Biochemist: The target is YgiN, a quinol monooxygenase from Alphaproteobacteria, and the binder is a nanobody.

Target sequence: MLILMGHITLAPSDVAEFLADTRDFVANTRKLDGCLFYSIAMDDQASGRVLTVERWKDQDALTAHTQRPEMAEVMGKWMGTIKMDIQKYDASNERDLTN

Starting nanobody: DVQLVESGGGLVQAGGSLRLSCAASGFTIRRAHTYWGRQAPGKGREWVSGILADDFPTAYASSVKGRFTISRDNAKNTLYLQMNNLKPEDTALYYCAKQNKDSDELLYWGQGTQVTVSS

Here is the predicted structure of the unmutated complex.
Amino acid sequence: MLILMGHITLAPSDVAEFLADTRDFVANTRKLDGCLFYSIAMDDQASGRVLTVERWKDQDALTAHTQRPEMAEVMGKWMGTIKMDIQKYDASNERDLTN
Amino acid sequence: DVQLVESGGGLVQAGGSLRLSCAASGFTIRRAHTYWGRQAPGKGREWVSGILADDFPTAYASSVKGRFTISRDNAKNTLYLQMNNLKPEDTALYYCAKQNKDSDELLYWGQGTQVTVSS
Repeated sequence: MLILMGHITLAPSDVAEFLADTRDFVANTRKLDGCLFYSIAMDDQASGRVLTVERWKDQDALTAHTQRPEMAEVMGKWMGTIKMDIQKYDASNERDLTN
Repeated sequence: DVQLVESGGGLVQAGGSLRLSCAASGFTIRRAHTYWGRQAPGKGREWVSGILADDFPTAYASSVKGRFTISRDNAKNTLYLQMNNLKPEDTALYYCAKQNKDSDELLYWGQGTQVTVSS
């Protein structure tokens, strides 16, 4: 299982458009086979900081996601504007918070 | 300090191939988010492809997907763009770039290498 988490930073004036442009992308991503968790959310408006958290079944699921036409569209518009600081982790032994 | 030097551009006929190189210095290419962009005459800069730090997946603009392949050689600290089945609309000045963590600018760009595709 893979966990991705970190921040996307951009000009504060662009954050609302970025979140709006990615809303349907996020909803569609959550429907993918092997997507266990996917969220892009405001963290801090004043610094233009957006939180992202993802869980994927395995690397093949993540790779399939990054190869989607919808990913290319989002990155084609935004890659030159955003700064990504996101790390990937291997995770195992998932259990409920209280166990 | 940070330097990006593109090479491998040239004149090629439609349907041909080129491989662009971007020699990086002043940072470790494996530890950076790196990109190829291009600018045709009279147009704004267009994102082409990106390869993120470590083993993160690659991404492509829809106009080049299936024809272009981004890669890097960490031992040579060099980013590559393999361009196949070139079209006249691929004619542009091609830049490599990295995410700049130490300035107000989000990306740092090289000087560029010209690619001209004749019909």

Where is the site?

Structural biologist: It spans a helical stretch carrying target T66, M75 and M79, the loop that follows, and a strand carrying K83 and M84. Numbering runs sequentially along each chain, without an antibody scheme. All structures and binding changes here are computed predictions, not measurements.

Biochemist: The starting design is our reference. Any binding benefit from T58Q, in CDR2?

Structural biologist: No predicted benefit, no harm, so the reference stands. T58 has no consistent target contact to lose. This candidate's pose is uncertain, so I can't say what the glutamine does.

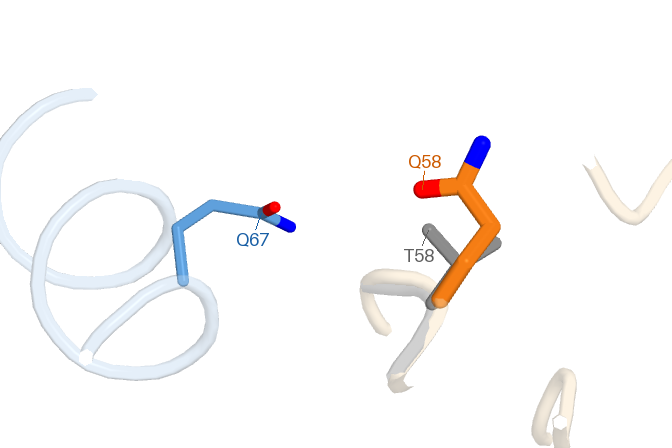
T58Q near target Q67, overlaid on the reference pose, with the old side chain gray, the new one orange and the target blue. Each close-up shows one of several predicted models, with close polar atoms joined by dashes; the description keeps to bonds found in a majority of the models.

Biochemist: Tell me whether P57H in CDR2 with Q99Y in CDR3 affects binding.

Structural biologist: It seems to: predicted binding weakens. P57 rests against target T66, while Q99 lies along target K83 and hydrogen-bonds to the M84 backbone. Bulky aromatic rings may disrupt those contacts, but the candidate can't be placed reliably.

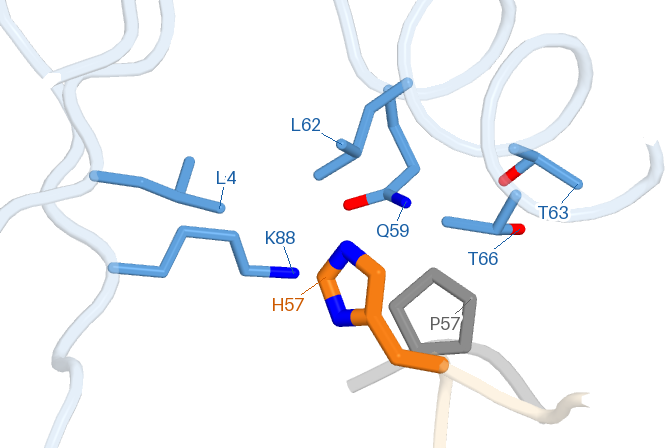
P57H overlaid on the reference pose, near target L62, T63 and T66.

Biochemist: What do K101E and L107M, both in CDR3, do to affinity?

Structural biologist: They leave predicted affinity about the same, and neither is kept. E101 only grazes target K83, which K101 leaned on, while M107 settles against target G80, which L107 only brushed. Framework W47 loses target G76, so gains and losses may cancel.

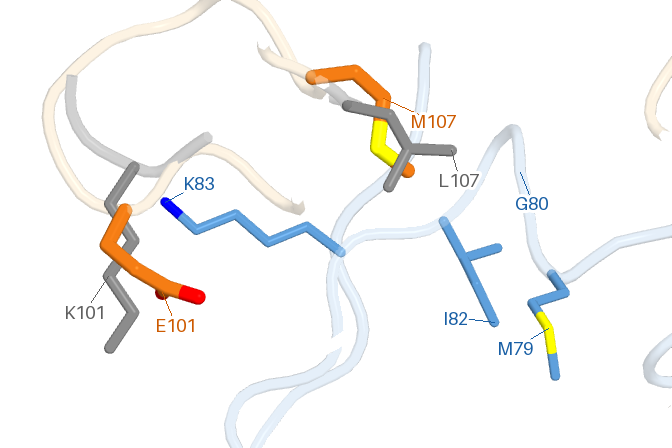
L107M and K101E with target M79, G80, I82 and K83.

Biochemist: What would you expect P57N with Q99I to do to binding strength?

Structural biologist: Probably weaken it. The new pose is unresolved, but isoleucine's side chain cannot replace Q99's hydrogen bond to the target M84 backbone. Giving up proline's contact with target T66 could also contribute.

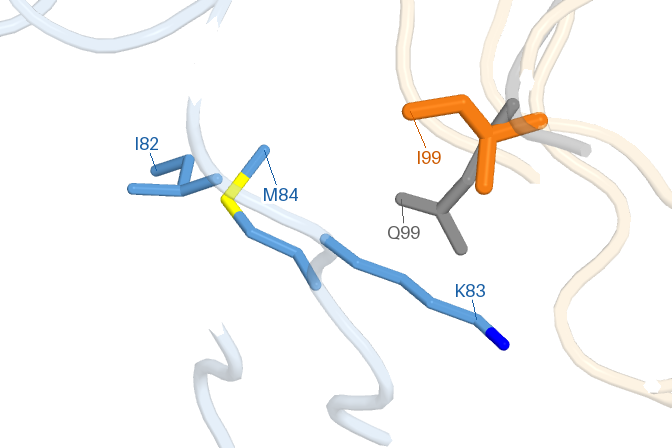
Q99I overlaid on the reference pose, beside target I82, K83 and M84.

Biochemist: Any benefit from L52G, in CDR2, with Q99E?

Structural biologist: None. The pair is a predicted liability. Both original residues contact target M84. Glycine removes a hydrophobic side chain and glutamate removes a hydrogen-bond donor. Either might matter, though there is no dependable pose to show it.

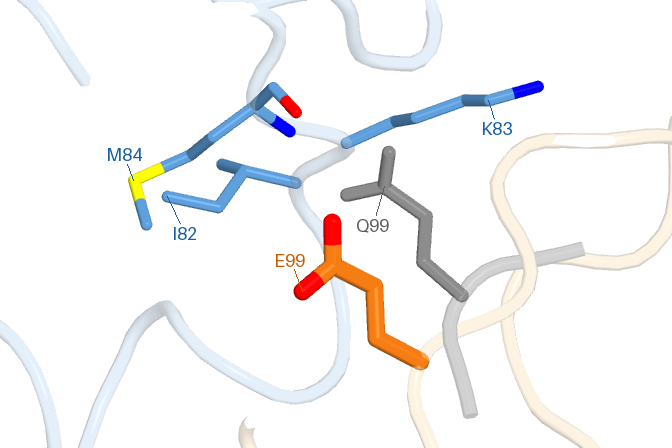
Q99E beside target I82, K83 and M84.

Biochemist: Tell me whether P57L with K101L affects binding.

Structural biologist: It seems to: predicted binding improves greatly, and this becomes the reference. Where proline met only target T66, L57 also reaches M71, M75 and M79, whose flexible, nonpolar side chains suit leucine. L101 keeps the contact with target K83 without pairing two positive charges, and binder F56 gains target L62. The contacts point toward L57, but the two mutations aren't separated.

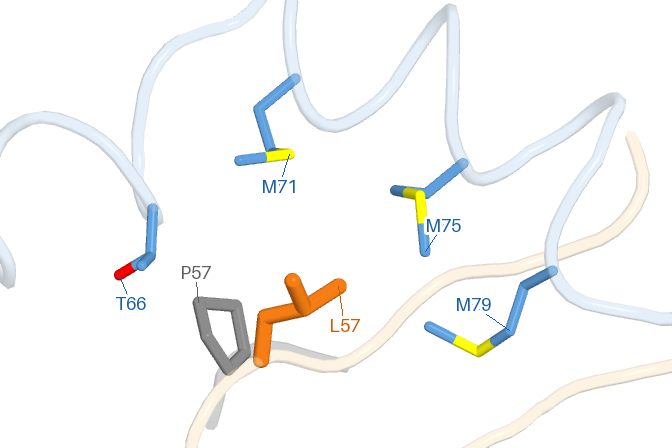
P57L among target T66, M71, M75 and M79, with the old binder overlaid on the new pose.

Biochemist: What do G50M and A59L, both in CDR2, do to affinity?

Structural biologist: They reduce predicted affinity sharply. G50 skims target M79, and A59 sits against M75 and M79. In the candidate, M50 meets target M75 and L59 meets M71 and M75, but binder L52 and L57 lose M79, and W47 loses G80. I infer that the added bulk holds their neighbors off the target.

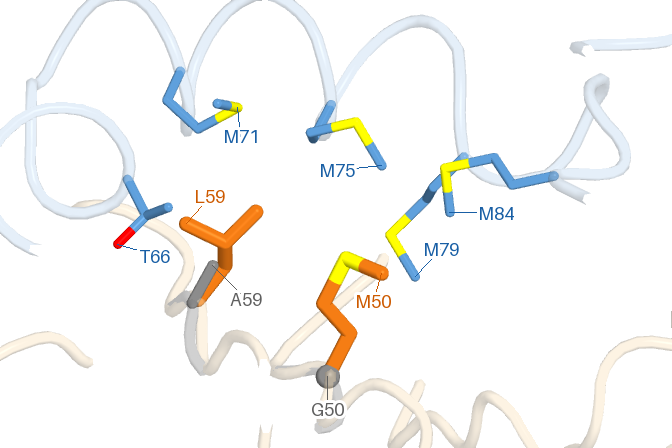
A59L and G50M near target M71, M75 and M79, with the old binder overlaid on the new pose.

Biochemist: What would you expect N100R, in CDR3, to do to binding, if anything?

Structural biologist: Probably nothing, so N100 stays. Either residue makes a backbone hydrogen bond with target K83, which may explain the indifference to the side chain. Binder L101 gains target D85 without evident benefit.

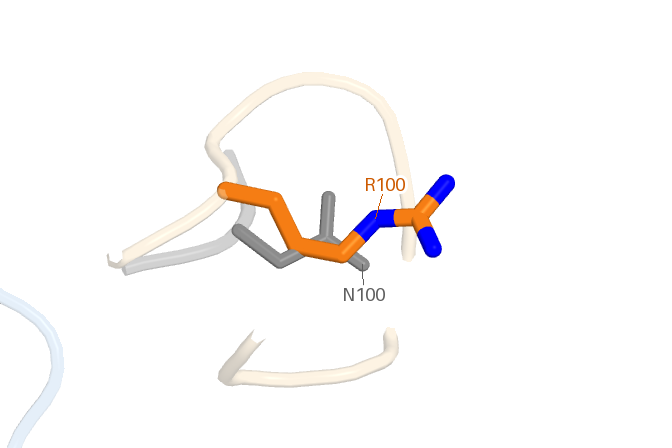
N100R, with no target residue close enough to draw.

Biochemist: Any binding benefit from Q99E alone?

Structural biologist: None. It's predicted to be a liability. Q99 lies against target K83 and M84 and hydrogen-bonds to the M84 backbone, whereas E99 hardly reaches M84. Since their shapes are similar, the likely cause is exchanging an amide donor for a negative charge.

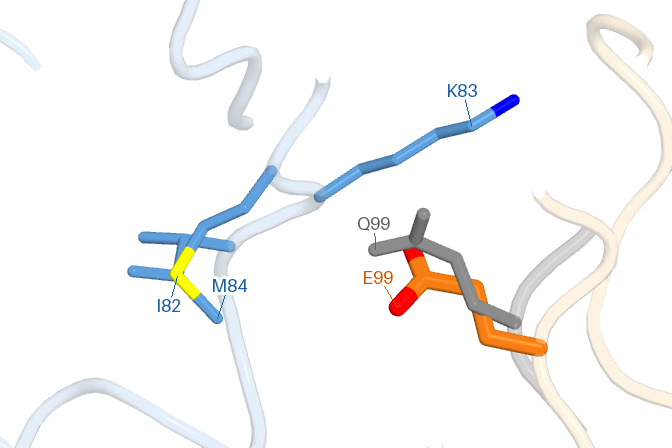
Q99E with target I82, K83 and M84.

Biochemist: Tell me whether G50L affects binding.

Structural biologist: It seems to: modelled binding weakens severely. Leucine presses on target M75 and M79, where glycine only skimmed M79, but binder L57 and A59 both lose M79. As with methionine here, a large side chain appears to make its contacts at its neighbors' expense.

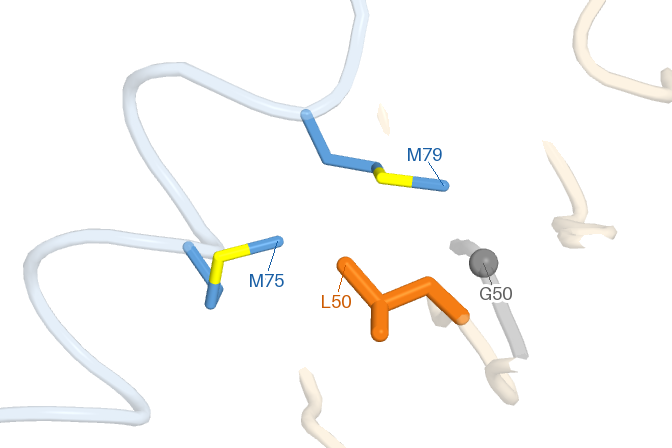
G50L beside target M75 and M79.

Biochemist: What does T58Q, together with D104P in CDR3, do to affinity?

Structural biologist: Raises it in the prediction, and both mutations join the reference. Before and after, position 58 only brushes target M79 and position 104 only brushes K83. Binder L101 gains target D85, but that also happens with N100R, so the contacts don't explain the gain. Proline may stiffen CDR3 usefully. That is a guess, since the neutral result for T58Q alone comes from a different background.

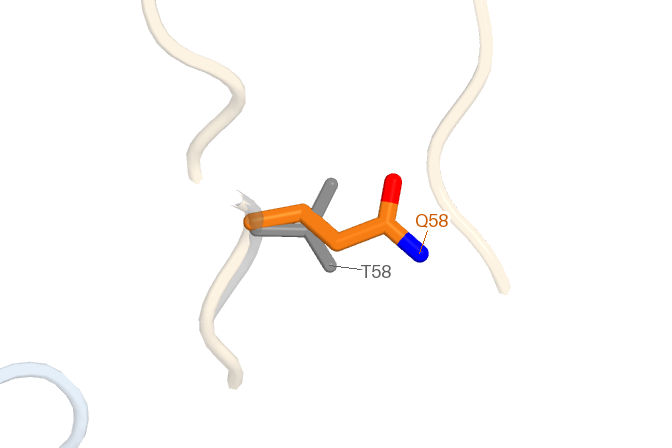
T58Q, with no target residue near enough to show.

Biochemist: What would you expect from L106I, in CDR3?

Structural biologist: Weaker predicted binding. L106 nestles against target T81 and K83, while isoleucine holds no lasting contact. Binder P104 gains target D85, but H33 and Q99 lose their packing against M84, and N100 loses its backbone bond to K83. Branching closer to the backbone may shift the whole loop.

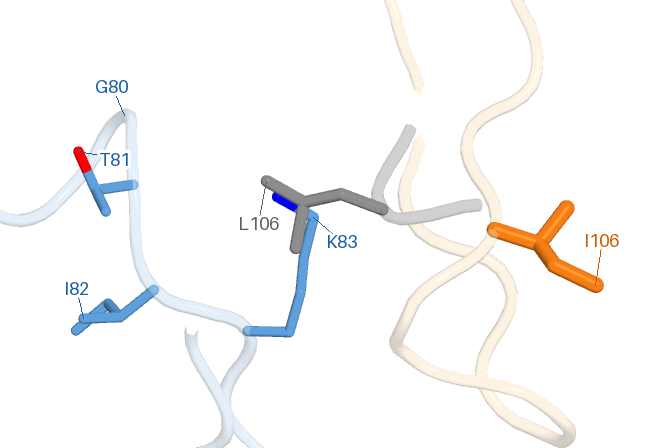
L106I with target G80, T81, I82 and K83.

Biochemist: Any benefit from Y35V, in CDR1, with A59L?

Structural biologist: None. Together they are a large predicted liability. Y35 and A59 both contact target M79, and A59 also meets M75. Valine may leave a gap and leucine may crowd the patch, but the pose is uncertain and neither mutation is tested alone.

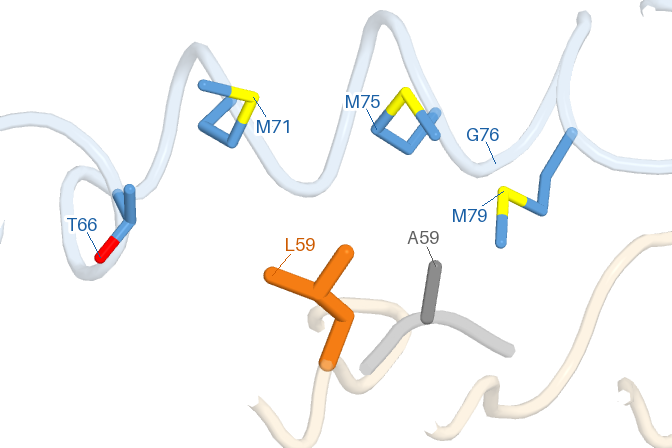
A59L near target M71, M75, G76 and M79.

Biochemist: Tell me whether L57D affects binding.

Structural biologist: It seems to: computed binding is far weaker. Leucine fits against target T66, M71, M75 and M79, and aspartate only grazes them. A short, charged side chain is probably a poor match for this largely nonpolar patch.

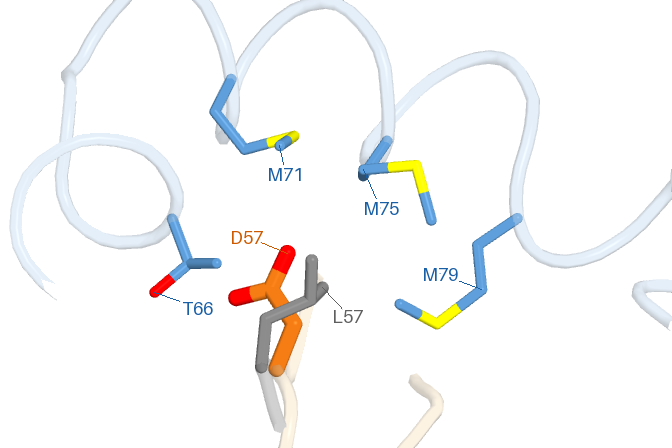
L57D among target T66, M71, M75 and M79.

Biochemist: What does L107Y do to affinity?

Structural biologist: Raises the predicted affinity, making this candidate the reference. L107 has no stable target contact, and tyrosine lightly touches M79 and G80. Elsewhere, binder F56 gains a backbone hydrogen bond with target T66, while Q99 loses its packing against M84. The nanobody may sit a little differently, since tyrosine's own contacts explain little.

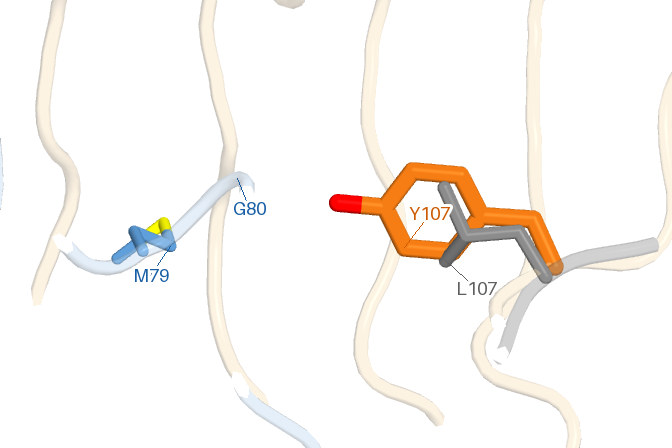
L107Y beside target M79 and G80.

Biochemist: What would you expect S103G, in CDR3, to do to binding strength?

Structural biologist: Probably nothing, and S103 stays. Glycine preserves the backbone hydrogen bond with target K83, so the serine hydroxyl appears dispensable.

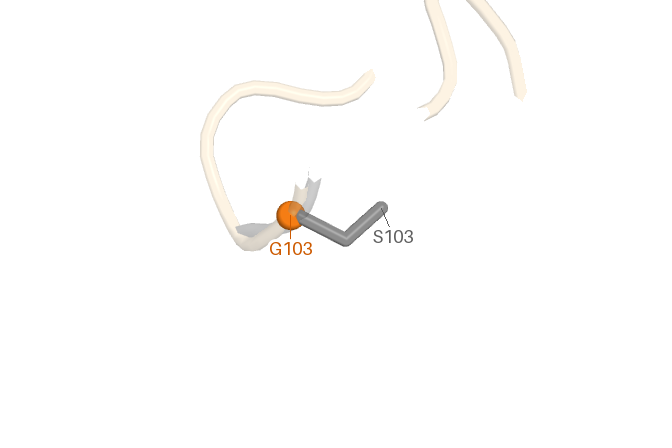
S103G, with no target residue within drawing range.

Biochemist: Which design is best overall?

Structural biologist: The one carrying P57L, T58Q, K101L, D104P and L107Y. It is predicted to bind far better than the start, with a confidently modelled interface.

Final nanobody: DVQLVESGGGLVQAGGSLRLSCAASGFTIRRAHTYWGRQAPGKGREWVSGILADDFLQAYASSVKGRFTISRDNAKNTLYLQMNNLKPEDTALYYCAKQNLDSPELYYWGQGTQVTVSS

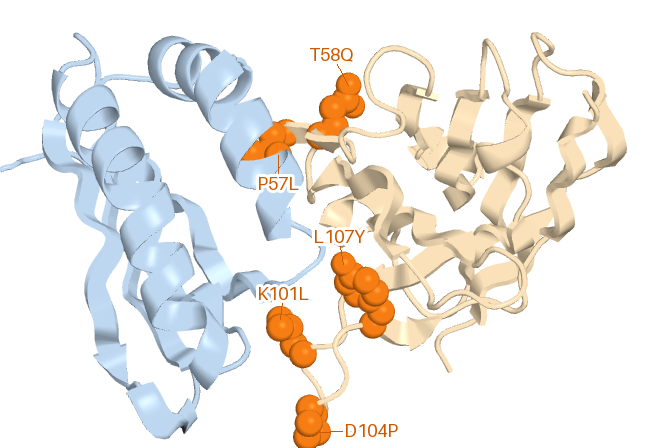
The final complex, with the target pale blue, the binder pale orange and the mutated side chains as orange spheres.

Biochemist: So what does this target want from a binder?

Structural biologist: The predictions favor nonpolar side chains over its methionine-rich helical surface. Binder L57 covers target T66, M71 and M75, F56 meets L4, L62 and T66, and Y35, W47, L52 and A59 surround M79. Binder position 50 seems to need to stay small, and possibly 59 too, although A59L only appears alongside other mutations.

Along the target strand, they favor glutamine at binder position 99 for its hydrogen bond to the M84 backbone, and leucine at 106 against T81 and K83. Binder H33 and L52 contact target M84, L101 lies against K83 and D85, and N100, S103 and E105 make backbone bonds with K83. Positions 100 and 103 tolerate the substitutions tried.

They argue against an acidic residue at binder position 57 or 99, isoleucine at 106, and bulk that displaces neighboring side chains from target M79.